# Mutations in a nanobody designed against an ArsR family regulator

The target was an ArsR family transcriptional regulator from Haloarculaceae.

Target sequence: MSKDWEPETVFEVIGSEEVRRILAAANVDPVSVQALSDRLDASEPTVYRRVNVCQEYDLLREDTRVDADGNHYKVYETTLERVCFELDGGGFEVDIELHRELVEENTTVRDGESKSDSKQ

Starting nanobody, numbered sequentially along the chain: QLQLVESGGGLVQAGGSMRLSCAASGTISDYVVGWHRQAPGKQRELVARISGTSTYYDDSVKGRFTISRDNTKNTVYLQMNSLKVEDTAVYYCAALLTRRRGNLIRISQYWGQGTQVTVSS

Predicted structure:
């Protein structure tokens, strides 16, 4: 079970430039901590701490890959698709949307099917 | 949307008691409701929180303050006993709801405008 989200927590986490860069990189393709360290010009321990925070809040999904020699290694892929902030009367709402295909079984979403297509 | 209105604040002597009320414009049974306070020049801090039957208290108020909820009146209370000068602050009620529906997580938070509590020595 992920940590409880609060609006302040969303701002604290998403407000980190390092977190945003990690999420953006891991959204293109699954990436290892080593690859992130190289891209961000940051130490692996720093990247690892940020990845752990992202995992704690379900912003990254961990997967295992196999290299050409059969060795297993971890990669991370961004689950976060969108964060929207709205004012609602005297309140504040945050919508967090995750990639459908990365969410586990208890979540099944059928988003926008292709419109039916009449061809000539 | 939810509106929250705090009441019950005022001036009280140290060692005294006071009860704050947070009246909501709608159903709050599914919300996590908390009392926060902000003293002059300090950051706002969580004082007490209630979620279902589970409660939390900051160490500075534990044993002296009690949070409770009346869902039929959509009202949350903070009973403050053995008040100290350092309890002087503006007290805010906040209601938080996190819902997950498939791949969407919605966090809704509403704040009241606050009620002043002043504890004199």
């Amino acid at each position: 079970m992920s940590k409880d989200w609060e609006p302040e927590t969303v701002f604290e986490v998403i407000g980190s430039e390092e977190v945003r860069r990690i999420l953006a990189a891991a959204n293109v393709d699954p990436v290892s901590v080593q690859a992130l360290s190289d891209r961000l010009d940051a130490s692996e321990p720093t990247v690892y701490r940020r990845v752990n925070v992202c995992q704690e809040y379900d912003l990254l999904r961990e997967d295992t890959r196999v290299d050409a020699d059969g060795n297993h290694y971890k990669v991370y892929e961004t689950t976060l698709e969108r964060v929207c902030f709205e004012l609602d009367g005297g309140g504040f709402e945050v919508d967090i949307e995750l990639h459908r295909e990365l969410v586990e079984e208890n979540t099944t979403v059928r988003d926008g099917e292709s419109k039916s297509d009449s061809k000539q | 949307q939810l509106q929250l209105v705090e009441s019950g604040g005022g001036l009280v002597q140290a060692g005294g008691s006071m009860r704050l009320s947070c009246a909501a414009s709608g159903t709050i049974s599914d919300y996590v409701v908390g009392w926060h306070r902000q003293a002059p020049g300090k950051q706002r801090e969580l004082v007490a929180r209630i979620s279902g039957t589970s409660t939390y208290y900051d160490d500075s108020v534990k044993g002296r303050f009690t949070i409770s909820r009346d869902n039929t009146k959509n009202t949350v209370y903070l009973q403050m006993n053995s008040l100290k000068v350092e309890d002087t602050a503006v007290y805010y009620c906040a209601a938080l709801l996190t819902r997950r529906r498939g791949n969407l997580i919605r966090i809704s938070q509403y704040w009241g405008q606050g009620t002043q509590v002043t504890v004199s020595s």

All structures and outcomes reported here came from computational predictions, not from measurements.

(1) The CDR3 mutation R106F lowered computed binding relative to the starting nanobody, the initial baseline. R106 had formed a salt bridge with target D95, which phenylalanine cannot make. The mutant could not be placed reliably on the target, so the lost charge pair was only a likely explanation.

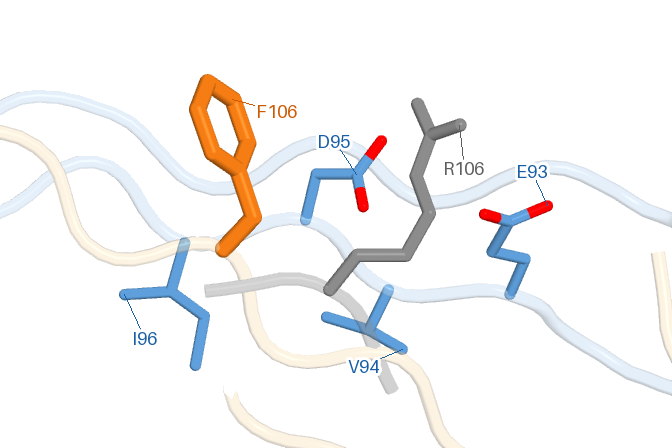
R106F beside target E93, V94, D95 and I96, with the old side chain in gray, the new one in orange and target residues in blue. Throughout, dashed lines are the polar contacts of just the one model drawn; the text follows the consensus of the predictions, so the two can differ.

(2) With Q109D in CDR3, computed binding was essentially unchanged, and the baseline was kept. Aspartate preserved the backbone hydrogen bond with target F92 but gave up packing on target P7. Elsewhere, the salt bridge from binder R49 to target E6 disappeared, while binder W111 gained a backbone bond with target G90, perhaps in compensation.

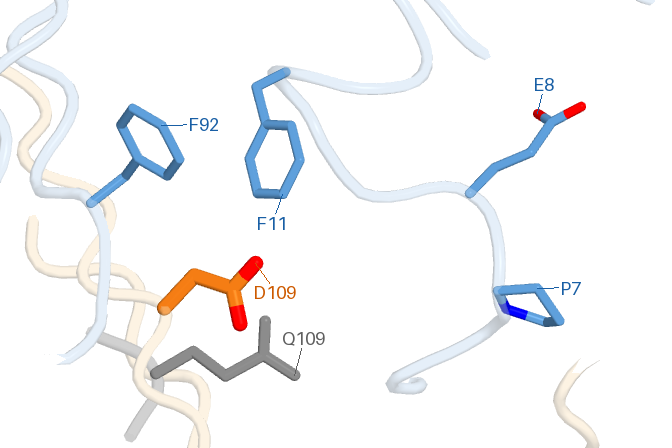
Q109D with target P7, E8, F11 and F92.

(3) Computed binding went down for the CDR3 double mutant I105M/I107L. The isoleucines had made backbone hydrogen bonds with target I96 and V94, respectively, and I107 had packed against target W5, E6, P7 and V94. Their β-branched shape may have suited this strand-like pairing, but the mutant's binding mode was uncertain and the two effects could not be separated.

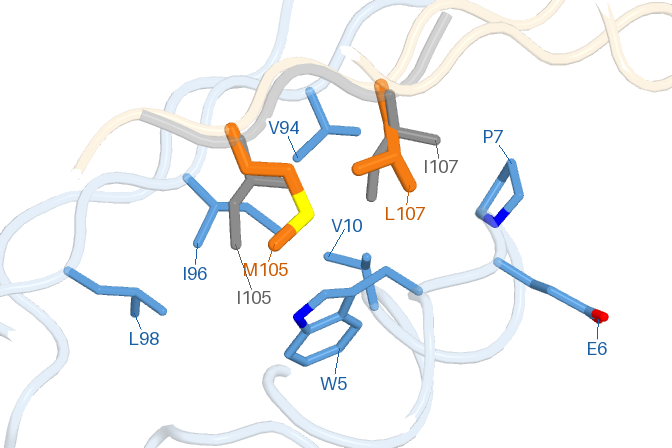
I105M and I107L among target W5, P7, V94, I96 and L98.

(4) Combining R49S in CDR2 with S108Y in CDR3 sent computed binding sharply down. R49 had paired with target E6, while S108 had hydrogen-bonded to and rested against target E93. Lost charge, added bulk or both could have been responsible, as no dependable model of the complex emerged.

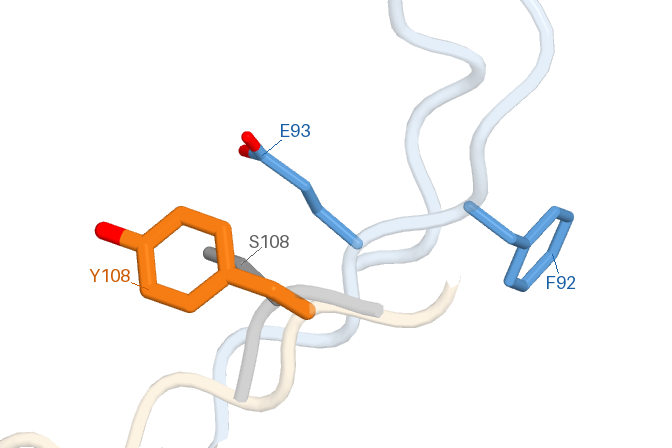
S108Y next to target F92 and E93.

(5) On its own, I105L reduced computed binding and left the nanobody's placement uncertain. The baseline contact, a backbone hydrogen bond with target I96, did not explain this, because leucine has the same backbone groups. Isoleucine's greater preference for an extended strand may have mattered.

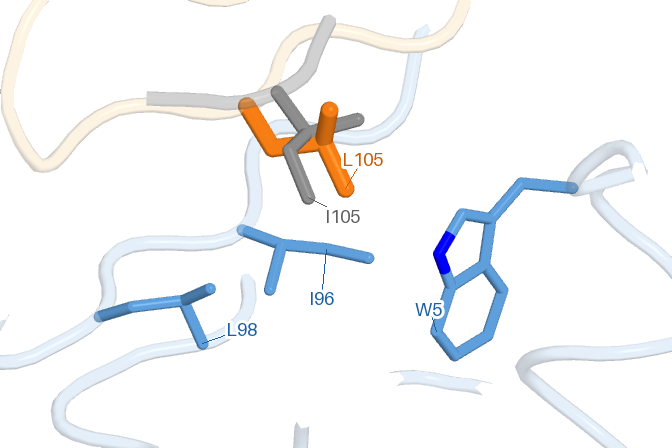
I105L near target W5, I96 and L98.

(6) The CDR3 mutant R106Y/I107V showed a large drop in computed binding. Tyrosine removed the charge that had paired with target D95, and valine shortened the side chain lying against target W5, E6, P7 and V94. No reliable complex was predicted, and either change could have contributed.

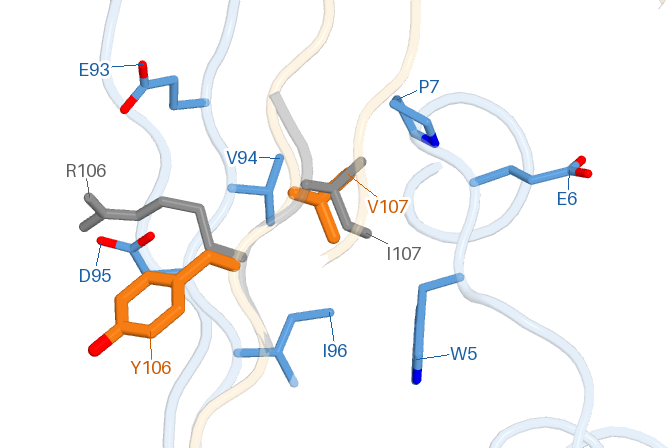
R106Y and I107V with target W5, E6, P7, V94 and D95.

(7) Computed binding fell with I107E. The mutant's orientation was unresolved, but the mutation put a carboxylate where isoleucine had met the largely nonpolar target residues W5, P7 and V94. Burying that charge close to target E6 was probably unfavorable.

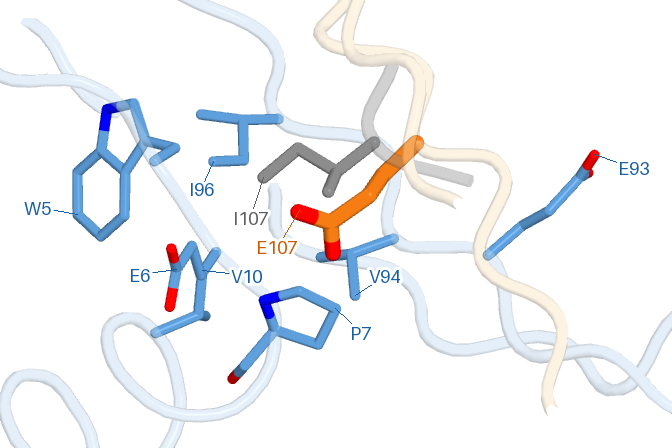
I107E laid onto the earlier design's pose, with target W5, E6, P7 and V94.

(8) S108M left computed binding about level and was not carried forward. Methionine still lay against target E93 but lacked serine's hydrogen bond to it. The nanobody shifted, with binder R49 losing its salt bridge to target E6 and binder N103 gaining packing on target L98. Neither lost interaction appeared essential.

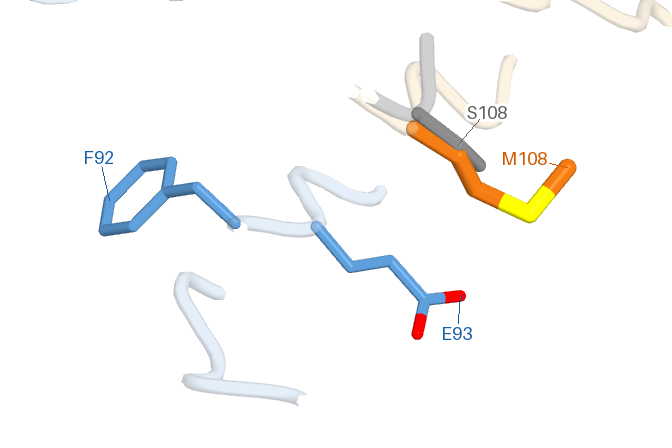
S108M beside target F92 and E93, with the old binder laid onto the new pose.

(9) The CDR3 mutation L104Y made little difference to computed binding, so the baseline stood. Leucine had packed on target E97, whereas tyrosine leaned on target D95, and binder N103 added contacts with target L98 and R100. This acidic face of the target strand seemed to accommodate either side chain.

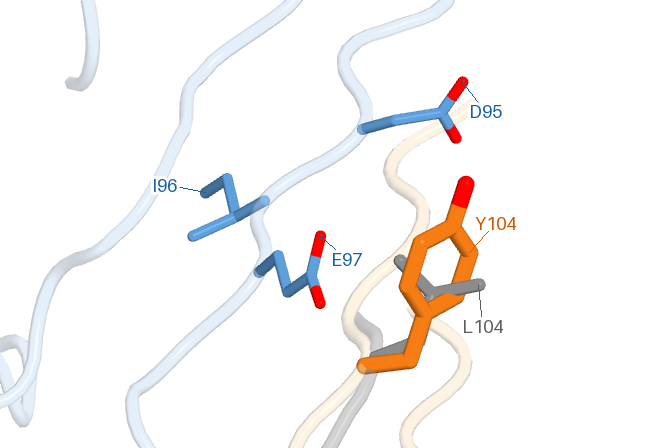
L104Y alongside target D95, I96 and E97.

(10) Y110L, at the end of CDR3, brought computed binding down. Tyrosine had hydrogen-bonded to target D88 and E93 and covered target G91. Leucine offers neither a hydroxyl nor a flat ring, and without a trustworthy model of the mutant complex it was unclear which loss mattered more.

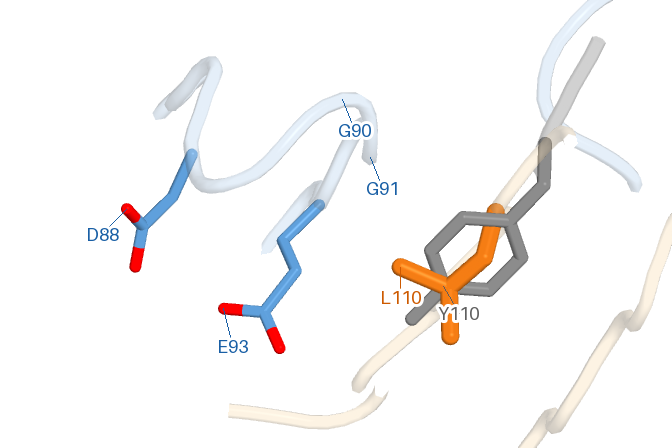
Y110L with target D88, G90, G91 and E93.

(11) Computed binding went up for the CDR3 mutant L96D/L104I, which became the baseline. I104 packed on target D95 as well as E97, and binder I107, Q109 and Y110 gained packing on target I96, F92 and D88, respectively. D96 kept leucine's contact with target P7, lost that with E6 and sat near the like-charged target E8. A better fit along the target strand from β-branched I104 was plausible, although neither mutation was tested alone.

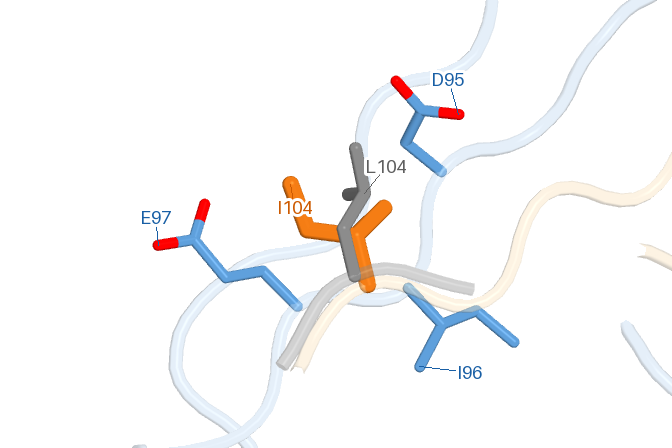
L104I alongside target D95, I96 and E97.

(12) Together, N103F and I105L in CDR3 cut computed binding steeply. F103 kept the backbone pairing with target L98 and reached target V103 and E104, but lost asparagine's additional hydrogen bond to the L98 backbone. L105 packed on target I96 and L98 instead of W5. The nanobody moved, parting binder D96 from target P7 and breaking the hydrogen bond from binder T98 to target W5. These losses apparently outweighed the new packing.

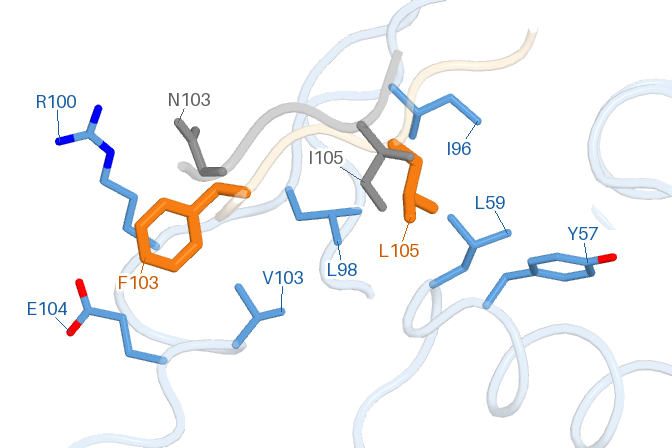
N103F and I105L near target I96, L98, R100, V103 and E104.

(13) D96F raised computed binding substantially, and this mutant became the baseline. Aspartate had touched target P7 while lying near the acidic E8, whereas phenylalanine packed on target E6 and P7 without a charge. Binder framework residue W111 also gained contact with target F92. Relief of repulsion and a broader packing surface probably explained the rise, which came despite losses that included the hydrogen bond from binder Y110 to target D88.

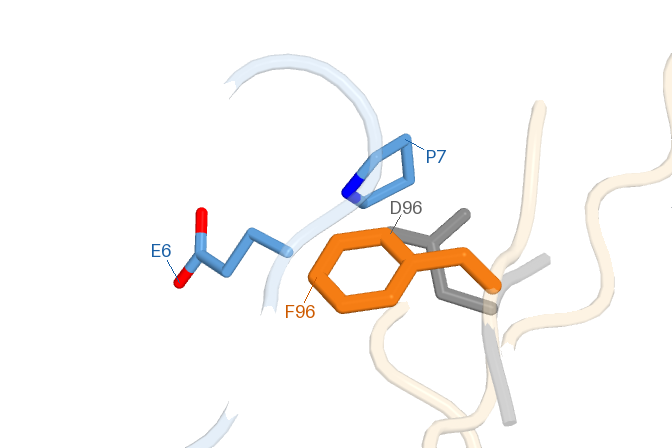
D96F beside target E6 and P7.

(14) A large fall in computed binding followed the CDR3 mutations F96R and R100N. R96 still packed on target E6 and P7, but N100 lost the salt bridge to target D58 and only grazed the target's own R100. Binder R49 also lost its salt bridge to target E6, and binder W111 its contact with target F92. The missing ring and the missing charge pairs may all have contributed.

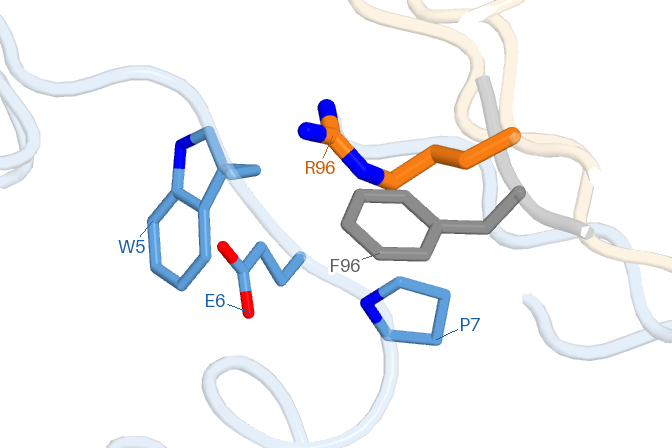
F96R with target W5, E6 and P7.

(15) In the CDR3 mutant I104W/Y110H, computed binding went down markedly. W104 contacted target D95 and E97 as isoleucine had, while H110 scarcely reached target G91, on which tyrosine had rested. Binder R100 also came near the like-charged target R100. Poorer packing at 110, this repulsion or lost β-branching at 104 could each have played a part.

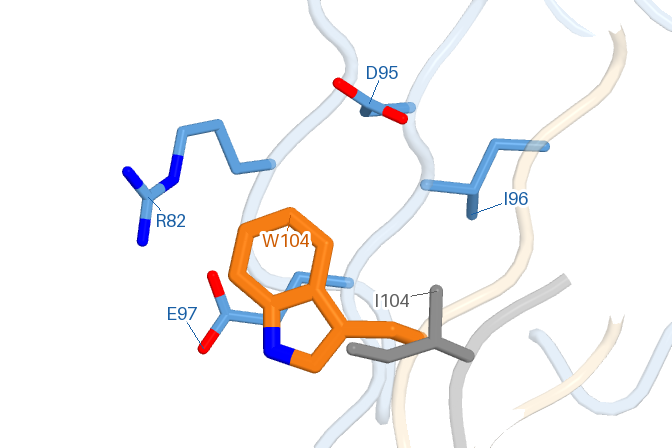
I104W near target R82, D95, I96 and E97.

(16) I107M decreased computed binding. Methionine retained the backbone bond with target V94 and the packing on target W5, P7 and V94, and extended to target E6, V10 and I96. These wider contacts did not explain the decrease. Methionine's flexibility, or the loss of contact between binder W111 and target F92, may have offset them.

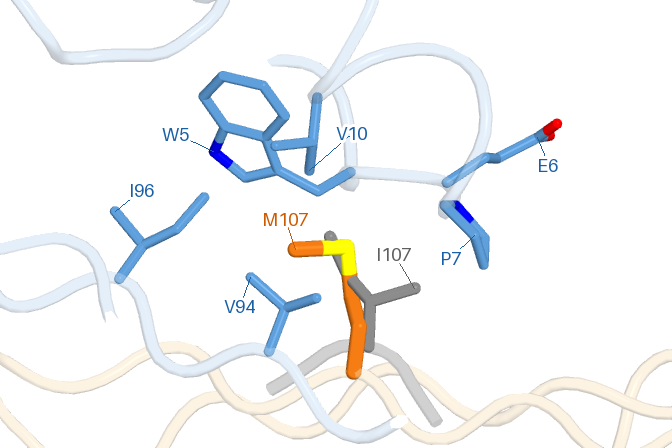
I107M among target W5, E6, P7, V10, V94 and I96.

(17) Pairing T98F with R106K in CDR3 moved computed binding down. F98 packed on target D4 and W5 but could not reproduce threonine's hydrogen bond to the W5 backbone. K106 maintained the salt bridge with target D95, although binder I104 no longer touched that residue. The lost hydrogen bond was a plausible cause, but a cost from lysine could not be excluded.

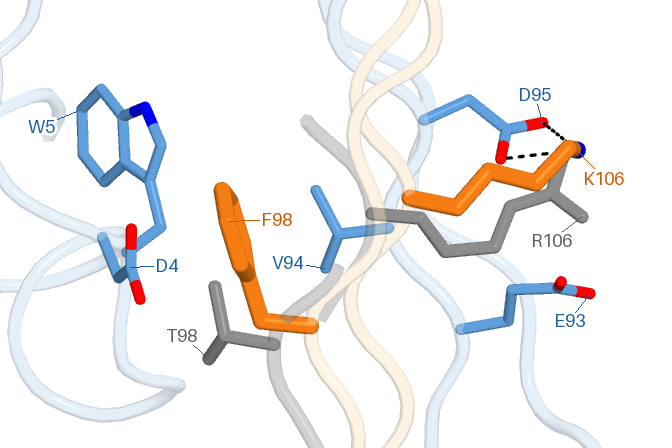
T98F and R106K with target D4, W5, E93, V94 and D95.

(18) Computed binding held roughly steady with T53G in CDR2 and F96Y in CDR3, and the baseline was retained. Position 53 made no consistent target contact before or after. Tyrosine packed on target E6 and P7 as phenylalanine had, suggesting that either ring suited the site.

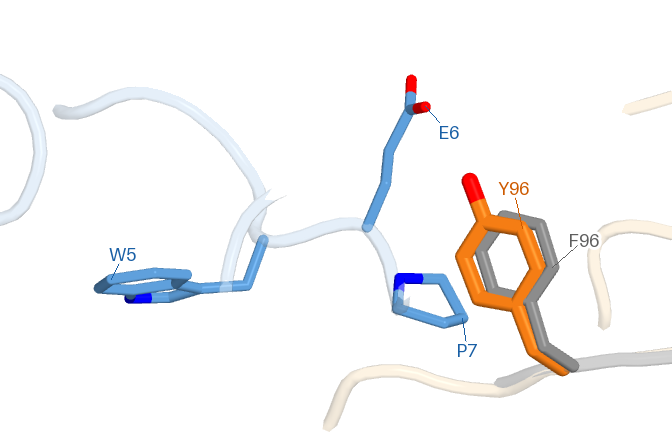
F96Y beside target W5, E6 and P7.

The best design was mutant 13, which differed from the starting nanobody by L96F and L104I. Its computed binding was far higher than at the start, and its interface was predicted with confidence.

Final nanobody: QLQLVESGGGLVQAGGSMRLSCAASGTISDYVVGWHRQAPGKQRELVARISGTSTYYDDSVKGRFTISRDNTKNTVYLQMNSLKVEDTAVYYCAAFLTRRRGNIIRISQYWGQGTQVTVSS

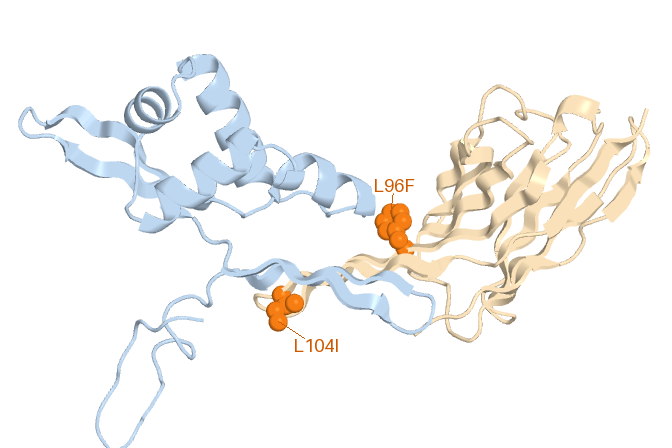
The final complex, with the target in pale blue, the binder in pale orange and the L96F and L104I side chains as orange spheres.

Overall, the predictions favored a CDR3 running along the target's strand, with binder N103, I105, I107 and Q109 making backbone hydrogen bonds to target L98, I96, V94 and F92, respectively. Isoleucine was preferred at binder positions 105 and 107, where it also packed on target W5, and possibly at 104. An aromatic ring was favored at binder position 96, against target E6 and P7, and tyrosine at 110, against target G91. The best design also kept binder R100 and R106 opposite target D58 and D95, and the small polar T98 and N103 bonded to the target backbone, although of these only R106 was mutated alone.

Binder positions 108 and 109 tolerated methionine and aspartate, respectively, without benefit. The predictions argued against acidic side chains at binder positions 96 and 107, removal of the positive charge at 106, and leucine at 105 or 110. They also gave no reason to pursue extra hydrophobic contact at the expense of isoleucine at 107 or of existing hydrogen bonds to the target backbone.